# Interface mutations in a minibinder against a DUF995 protein

The target was a DUF995 domain-containing protein from Rhodobacterales, possibly represented here by a single domain.

Target sequence: MFASPSQIVPALALGLCLGFSGAVKATDTERFDSYTQGRTIHFDWEGQPYGAERYLPGQRVIWSFLDGRCIEGEWYMQAGDICFIYEDRPDAQCWSYQIDGTGLSVTIERDTGPALTLTEQKRPRDEMVCLGPEVGV

Starting minibinder, 69 residues: QTLPEGYARIRRESGLSREDKRVLLRAYGDELHAAAAEGGDAFSPSYSRARNEEFLRALRDLVERLKAQ

Predicted complex (target, then binder):
Amino acid sequence: MFASPSQIVPALALGLCLGFSGAVKATDTERFDSYTQGRTIHFDWEGQPYGAERYLPGQRVIWSFLDGRCIEGEWYMQAGDICFIYEDRPDAQCWSYQIDGTGLSVTIERDTGPALTLTEQKRPRDEMVCLGPEVGV
Amino acid sequence: QTLPEGYARIRRESGLSREDKRVLLRAYGDELHAAAAEGGDAFSPSYSRARNEEFLRALRDLVERLKAQ
Repeated sequence: MFASPSQIVPALALGLCLGFSGAVKATDTERFDSYTQGRTIHFDWEGQPYGAERYLPGQRVIWSFLDGRCIEGEWYMQAGDICFIYEDRPDAQCWSYQIDGTGLSVTIERDTGPALTLTEQKRPRDEMVCLGPEVGV
Repeated sequence: QTLPEGYARIRRESGLSREDKRVLLRAYGDELHAAAAEGGDAFSPSYSRARNEEFLRALRDLVERLKAQ
């Protein structure tokens, strides 16, 4: 006697399951991209300006220590951490992150010394300036 | 050598323009992202020596293709 595979295909629940697509949570990638895409975010370290990161399409970034130099990089998600690679520093730098009403904060553990925490500064700031070779689109 | 060291050497020795080096950065980022998404070790993009050597060979080939443009 056979088990009917057709009992699976006509399952009316398929249509009903589609109705629950709104319960799918955004991935960490989608959440981070949604917050950062198209923005330049200025970061403070212990209340002092540290740097700024411009977020571009395709998970591209431009980082500056606000000294007129800019480096290109990319970000990707790894196990809920946000990882960055830069054109001049090929080791990935992976940060835990938190986004809340005060903004974005990121923390990286270091082999020696205390963890480094950077916090988004929301006060109006001058545009990030890149001198020399232009960062393309 | 590690994957980052190999990438950095290839990029540094490539002789490519900054614009063309962006193509190398993209390829490297794609490899790191793919490695992070695979297997049970999401924190180790270099969990296979053979895979890393294959990537670095492909990256050298990419450099040669970019130079031929």

The site spanned several target strands and adjoining loops. It combined acidic residues (E72, E74, E87), nonpolar surfaces (Y76, I85, P90) and the polar Q78. All structures and binding outcomes described here were computed, and none was measured. Each step modified the best design up to that point, termed the template.

## 1. Y28M

Against the target, the Y28M variant was predicted to perform worse than the template. In helix 2, binder Y28 had rested against target I85 and P90 and hydrogen-bonded to the P90 backbone. The variant could not be placed reliably, but methionine lacks both the ring and the hydroxyl that presumably supported those contacts.

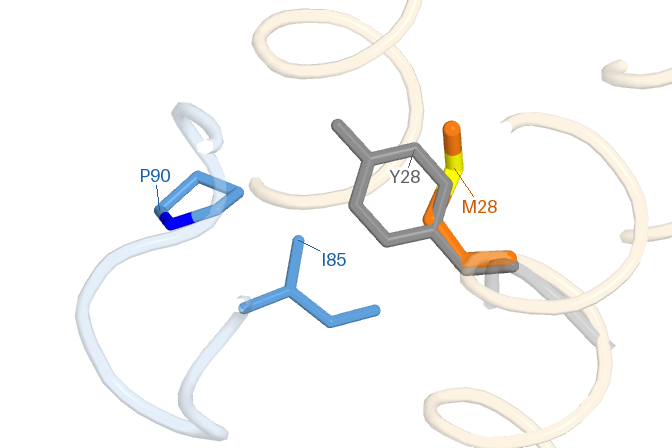
Y28M overlaid on the template pose, with the old side chain in gray, the new one in orange, and target I85 and P90 in blue. The close-ups each come from a single predicted structure, whose polar contacts are dashed; the text follows the consensus of the predictions, so the two can differ.

## 2. R22Y

The computed outcome of R22Y for target engagement was a loss. Binder R22, in helix 2, had formed a salt bridge with target E72 while lying near the like-charged target R60. No dependable pose emerged, although giving up the bridge may have cost more than relieving the repulsion gained.

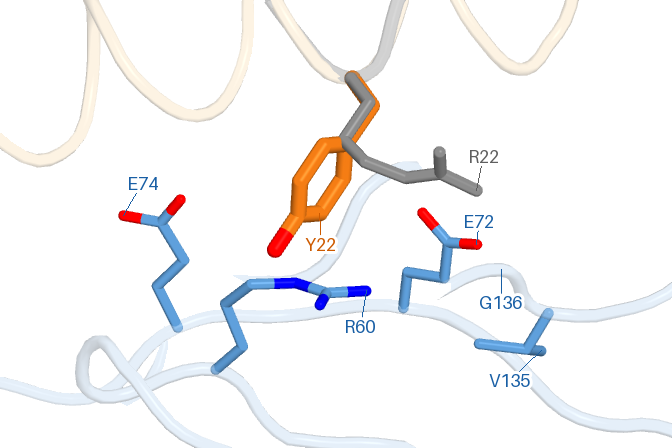
R22Y overlaid on the template pose, near target R60, E72 and E74.

## 3. R11V, R18P and Y28K

The variant carrying R11V, R18P and Y28K seemed, in the prediction, to bind less strongly than the template. Binder R11 (helix 1) and R18 (helix 2) had both engaged target E87, and binder Y28 had covered target I85 and P90. The new binding mode was uncertain. Proline can disturb a helix and lysine suits nonpolar surfaces poorly, but the individual effects were not separated.

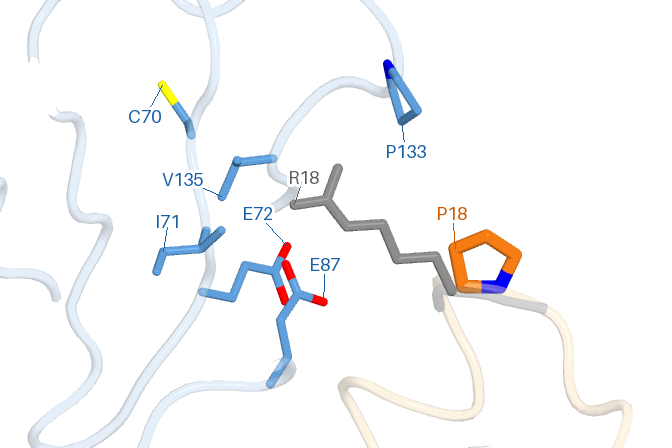
R18P overlaid on the template pose, near target C70, E87 and P133.

## 4. Y7L

Incorporating Y7L was predicted to reduce affinity. Binder Y7, in helix 1, had lain against target P90. Aromatic rings pair well with proline, and leucine may have been a poorer partner, though no reliable pose was available to confirm this.

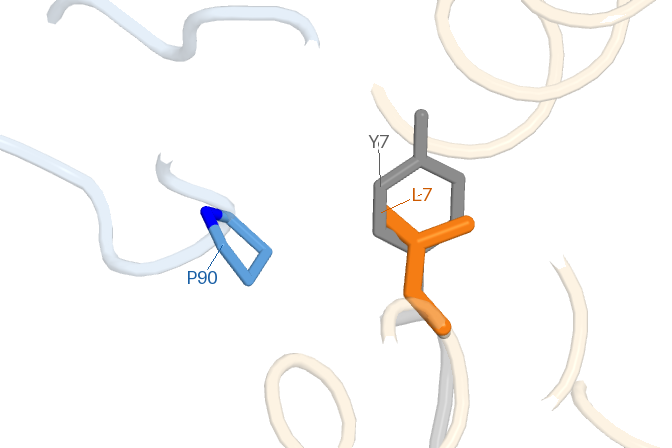
Y7L overlaid on the template pose, beside target P90.

## 5. G40Q

The G40Q variant was predicted to perform far better against the target than the template. Binder G40, in a loop, had made no persistent target contact, whereas Q40 formed a backbone hydrogen bond to target Q78. Elsewhere, binder R22 gained packing against target E72 and no longer lay close to target R60. Replacing flexible glycine may have steadied the loop in a suitable conformation. G40Q was carried forward.

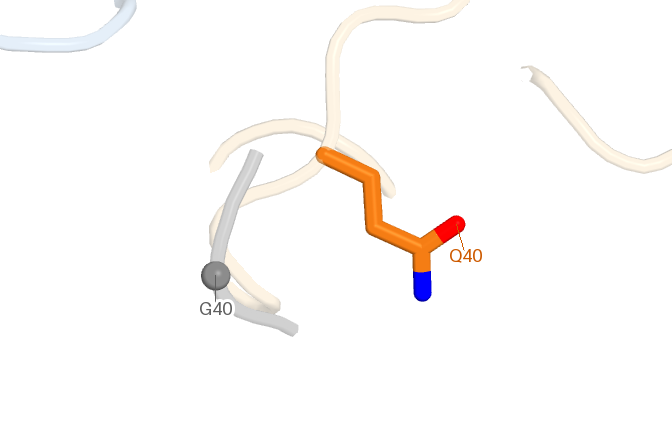
G40Q, with the earlier binder overlaid on the new pose and no target residue near enough to be drawn.

## 6. Q40Y

For target engagement, the modelled outcome of Q40Y was a large loss. Binder Q40 had supplied the backbone hydrogen bond to target Q78, and the variant had no well-defined pose. Simply replacing glycine therefore appeared insufficient, and a bulky ring may have been hard to accommodate in this loop.

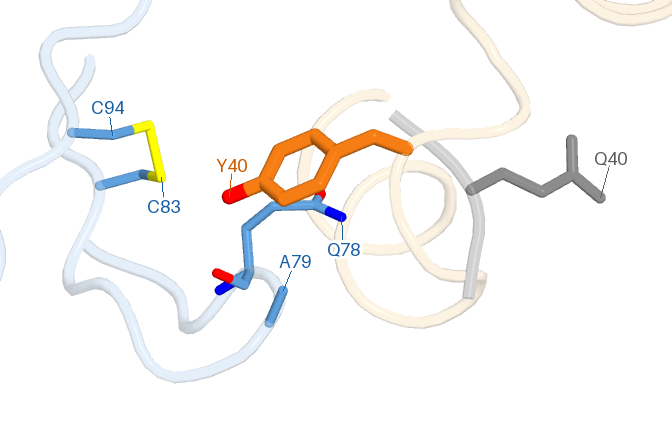
Q40Y overlaid on the template pose, near target Q78, A79, C83 and C94.

## 7. R18Y

The prediction suggested that the R18Y variant bound far less strongly than the template. Binder R18 had formed a salt bridge with target E87, which neutral tyrosine cannot reproduce. Loss of that charge pair was a plausible cause, although the variant's contacts remained unresolved.

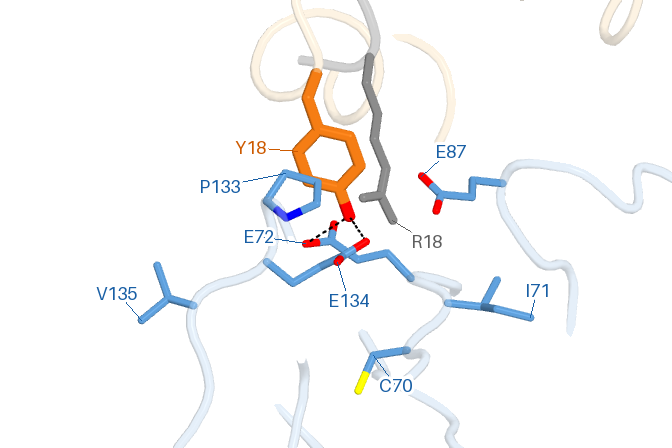
R18Y with target C70, E72, E87 and P133.

## 8. P4W

Introducing P4W sharply reduced predicted affinity. Binder P4, in helix 1, had fitted against target P90 and D91. The variant could not be positioned with confidence, and tryptophan may have been too large for this contact with the target loop.

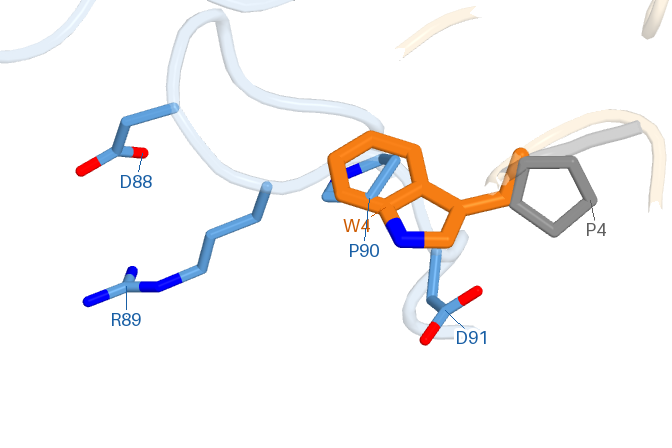
P4W overlaid on the template pose, near target D88, R89, P90 and D91.

## 9. L32E

Against the target, the L32E variant fared far worse than the template in the prediction. Binder L32, in helix 2, had made hydrophobic contact with target Y76 and I85. No trustworthy pose was obtained, but burying a carboxylate against these residues would probably carry a substantial desolvation cost.

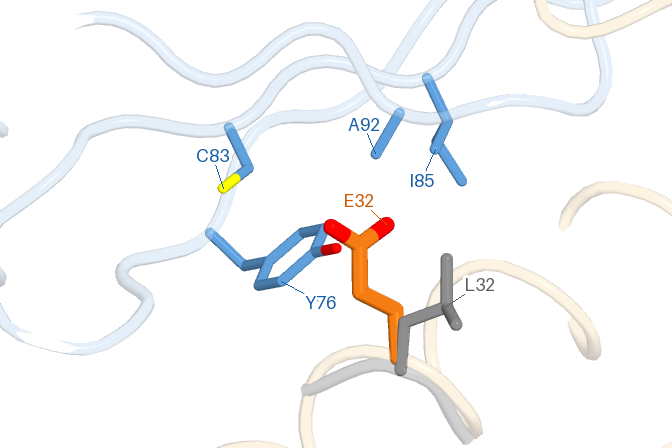
L32E overlaid on the template pose, near target Y76 and I85.

## 10. R18H

The predicted result of R18H was a loss of engagement. The salt bridge from binder R18 to target E87 gave way to glancing contacts between the histidine and target E72 and E87. Shorter and mostly uncharged, histidine was probably a poor match for these carboxylates.

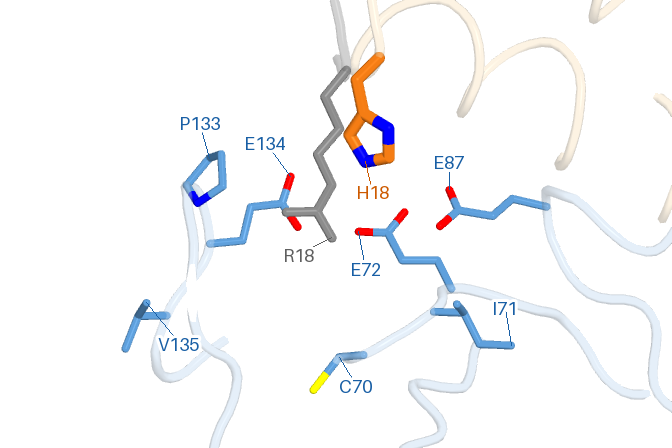
R18H with target C70, E72, E87 and P133.

## 11. P4S

As modelled, the P4S variant appeared to bind much less strongly than the template. Binder P4 had contacted target P90 and D91, and the serine variant gave no reliable arrangement. Serine is more polar and flexible than proline, but the contacts did not establish why this template tolerated it so poorly.

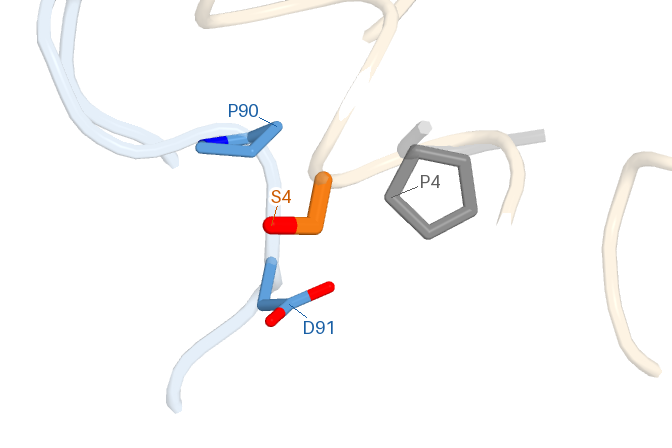
P4S overlaid on the template pose, beside target P90 and D91.

## 12. R11V, L32V and A36M

Combining R11V, L32V and A36M was expected to lower affinity greatly. Binder R11 had paired with target E87, binder L32 with target Y76 and I85, and binder A36, in helix 2, with target Y76 and Q78. Valine at position 32 may have lacked reach, or methionine may have crowded the surface. With three mutations and an uncertain pose, the cause could not be assigned.

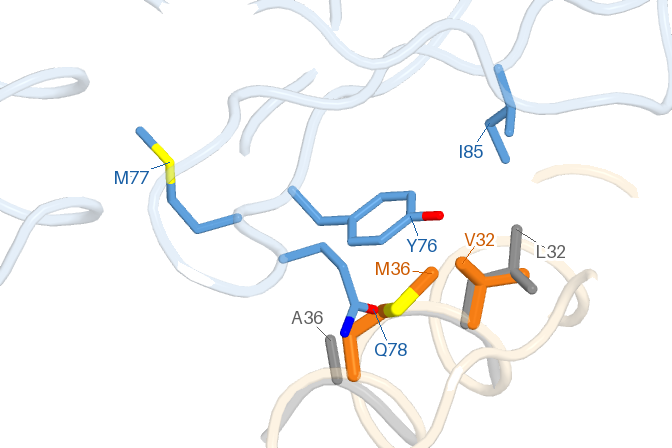
A36M and L32V overlaid on the template pose, near target Y76, M77, Q78 and I85.

## 13. R11V

With R11V alone, the binder was predicted to perform far better than the template. Binder R11 had engaged target E87 through packing, a salt bridge and a hydrogen bond to its backbone, while V11 made no lasting target contact. However, binder R22 gained a salt bridge to target E87, and binder L25 exchanged contact with target G73 for Y86. Removing one arginine may have let helix 2 settle more favorably.

R11V was carried forward alongside G40Q. The result also suggested that the loss in step 12 involved L32V, A36M or both.

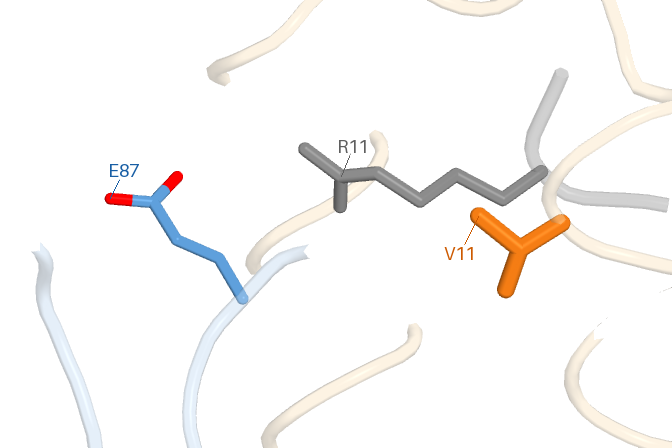
R11V with target E87.

## 14. R18L

The computed consequence of R18L was a large loss of engagement. Binder R18 had hydrogen-bonded to the backbone of target C70 and formed a salt bridge with target E87, whereas leucine only grazed E87. Together with the tyrosine and histidine variants, this suggested a need for a long, positively charged hydrogen-bond donor.

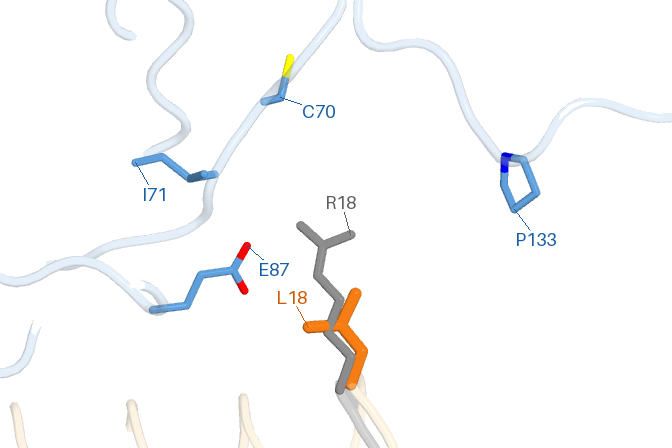
R18L with target C70, I71, E87 and P133.

## 15. G29V

The G29V variant seemed, by computation, to bind far more weakly than the template. Binder G29, in helix 2, had scarcely reached target E74 and I85, while valine pressed against both and against target Y76. Binder R22, however, lost its packing with target E72 and its bridge to E87, and again approached target R60. Binder L25 moved from target Y86 back to G73. The added bulk probably displaced the helix, gaining local contact at the expense of better interactions elsewhere.

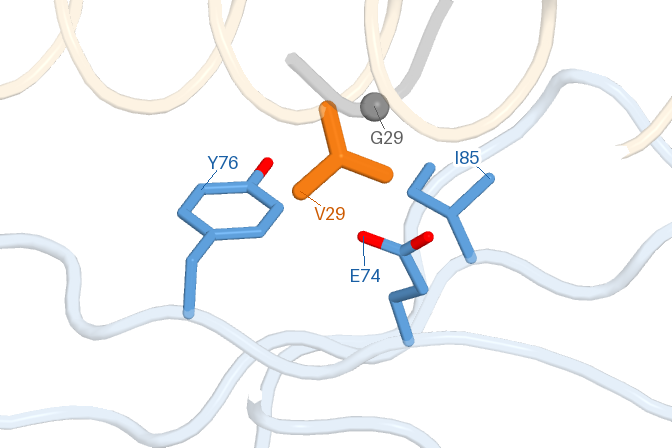
G29V with target E74, Y76 and I85.

## 16. R18I, L25Y and D41F

Incorporating R18I, L25Y and D41F was predicted to reduce affinity severely. Binder R18 had engaged target C70 and E87, and binder L25, in helix 2, had sat against target I85, Y86 and E87. Binder D41, in a loop, had hydrogen-bonded to target Q78. The variant's placement was unresolved. Losing the arginine was consistent with earlier losses, but either new aromatic ring could also have contributed.

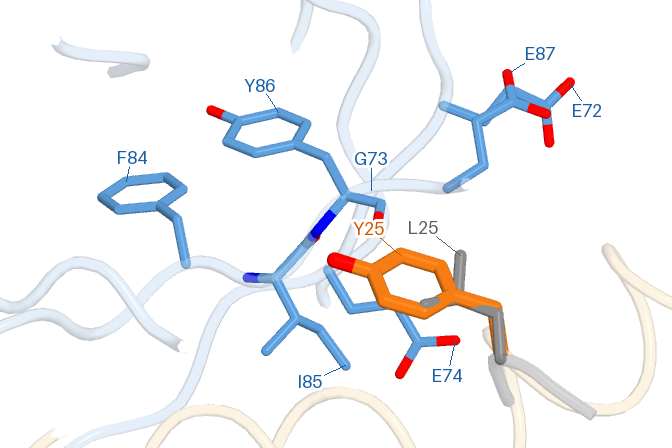
L25Y overlaid on the template pose, near target G73, I85, Y86 and E87.

## 17. R26W, A36V and F43P

The variant with R26W, A36V and F43P performed far worse than the template in the modelling. Binder R26, in helix 2, had formed a salt bridge with target E74 and a hydrogen bond to the target G58 backbone. Binder A36 had contacted target Y76 and Q78, and binder loop residue F43 had covered target D91 and A92. No credible pose was found, and the effects of lost charge, added branching and a lost phenyl ring could not be distinguished.

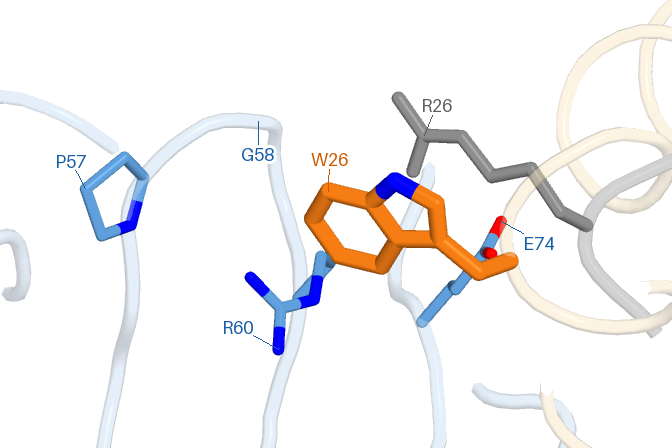
R26W overlaid on the template pose, near target P57, G58, R60 and E74.

## 18. P4S

On the template now containing R11V, the predicted outcome of P4S was essentially no change in engagement. Binder S4 kept proline's contact with target P90 and added packing and a hydrogen bond to target D91. Binder L25 regained target G73, but binder R22 lost its bridge to target E87, so the changes may have offset each other. The contrast with step 11 indicated that serine's effect depended on the rest of the binder. The mutation was not retained.

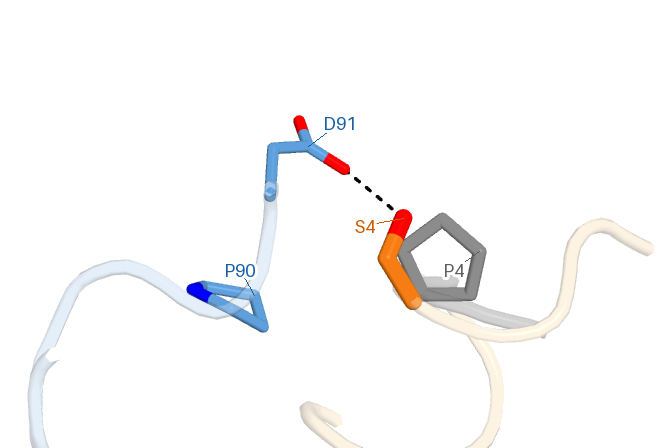
P4S with target P90 and D91.

## 19. A8Q, H33M and N52A

The prediction suggested that the variant with A8Q, H33M and N52A bound more strongly than the template. In helix 1, binder Q8 touched target P90, as alanine had. In helix 2, binder M33 preserved histidine's contact with target Y76 and also reached target Q59. Binder position 52, in helix 3, had no consistent target contact before or after. The reach of methionine's flexible, nonpolar side chain offered one explanation, but no mutation was tested alone. All three were carried forward.

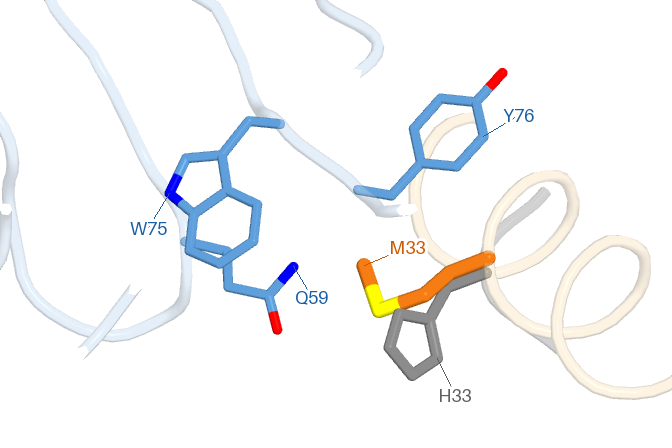
H33M with target Q59, W75 and Y76.

## Final design and preferences of the target

The best design overall came from step 19 and carried A8Q, R11V, H33M, G40Q and N52A. It was predicted to bind far better than the starting design, with a confidently modelled interface.

Final sequence: QTLPEGYQRIVRESGLSREDKRVLLRAYGDELMAAAAEGQDAFSPSYSRARAEEFLRALRDLVERLKAQ

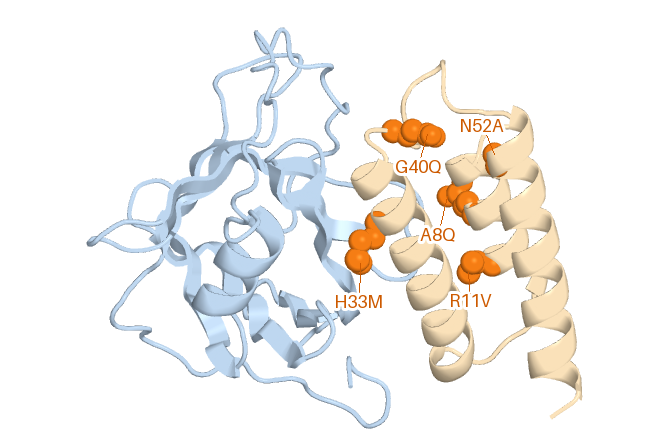
The final complex, with the target in pale blue, the binder in pale orange, and side chains differing from the start as orange spheres.

The predictions favored an interface built mainly on binder helix 2. Arginines at binder positions 18, 22 and 26 complemented target E87, E72 and E74, with the strongest evidence at position 18 and only a combined test at position 26. Binder L25, Y28 and L32 covered the nonpolar surface formed by target Y76, I85 and P90. Glycine was preferred to valine at binder position 29, while methionine at 33 and alanine at 36 were supported only by combined mutations.

On either side of this helix, the predictions favored an aromatic ring at binder position 7 against target P90, and glutamine at binder position 40 near target Q78. Proline was the most dependable residue at binder position 4, and valine outperformed arginine at position 11 despite giving up direct contact. The binder changes they argued against were neutral replacements for R18 or R22, loss of the ring at Y7 or Y28, negative charge at position 32, and added bulk at positions 4, 29 and 40 beyond that of the final design.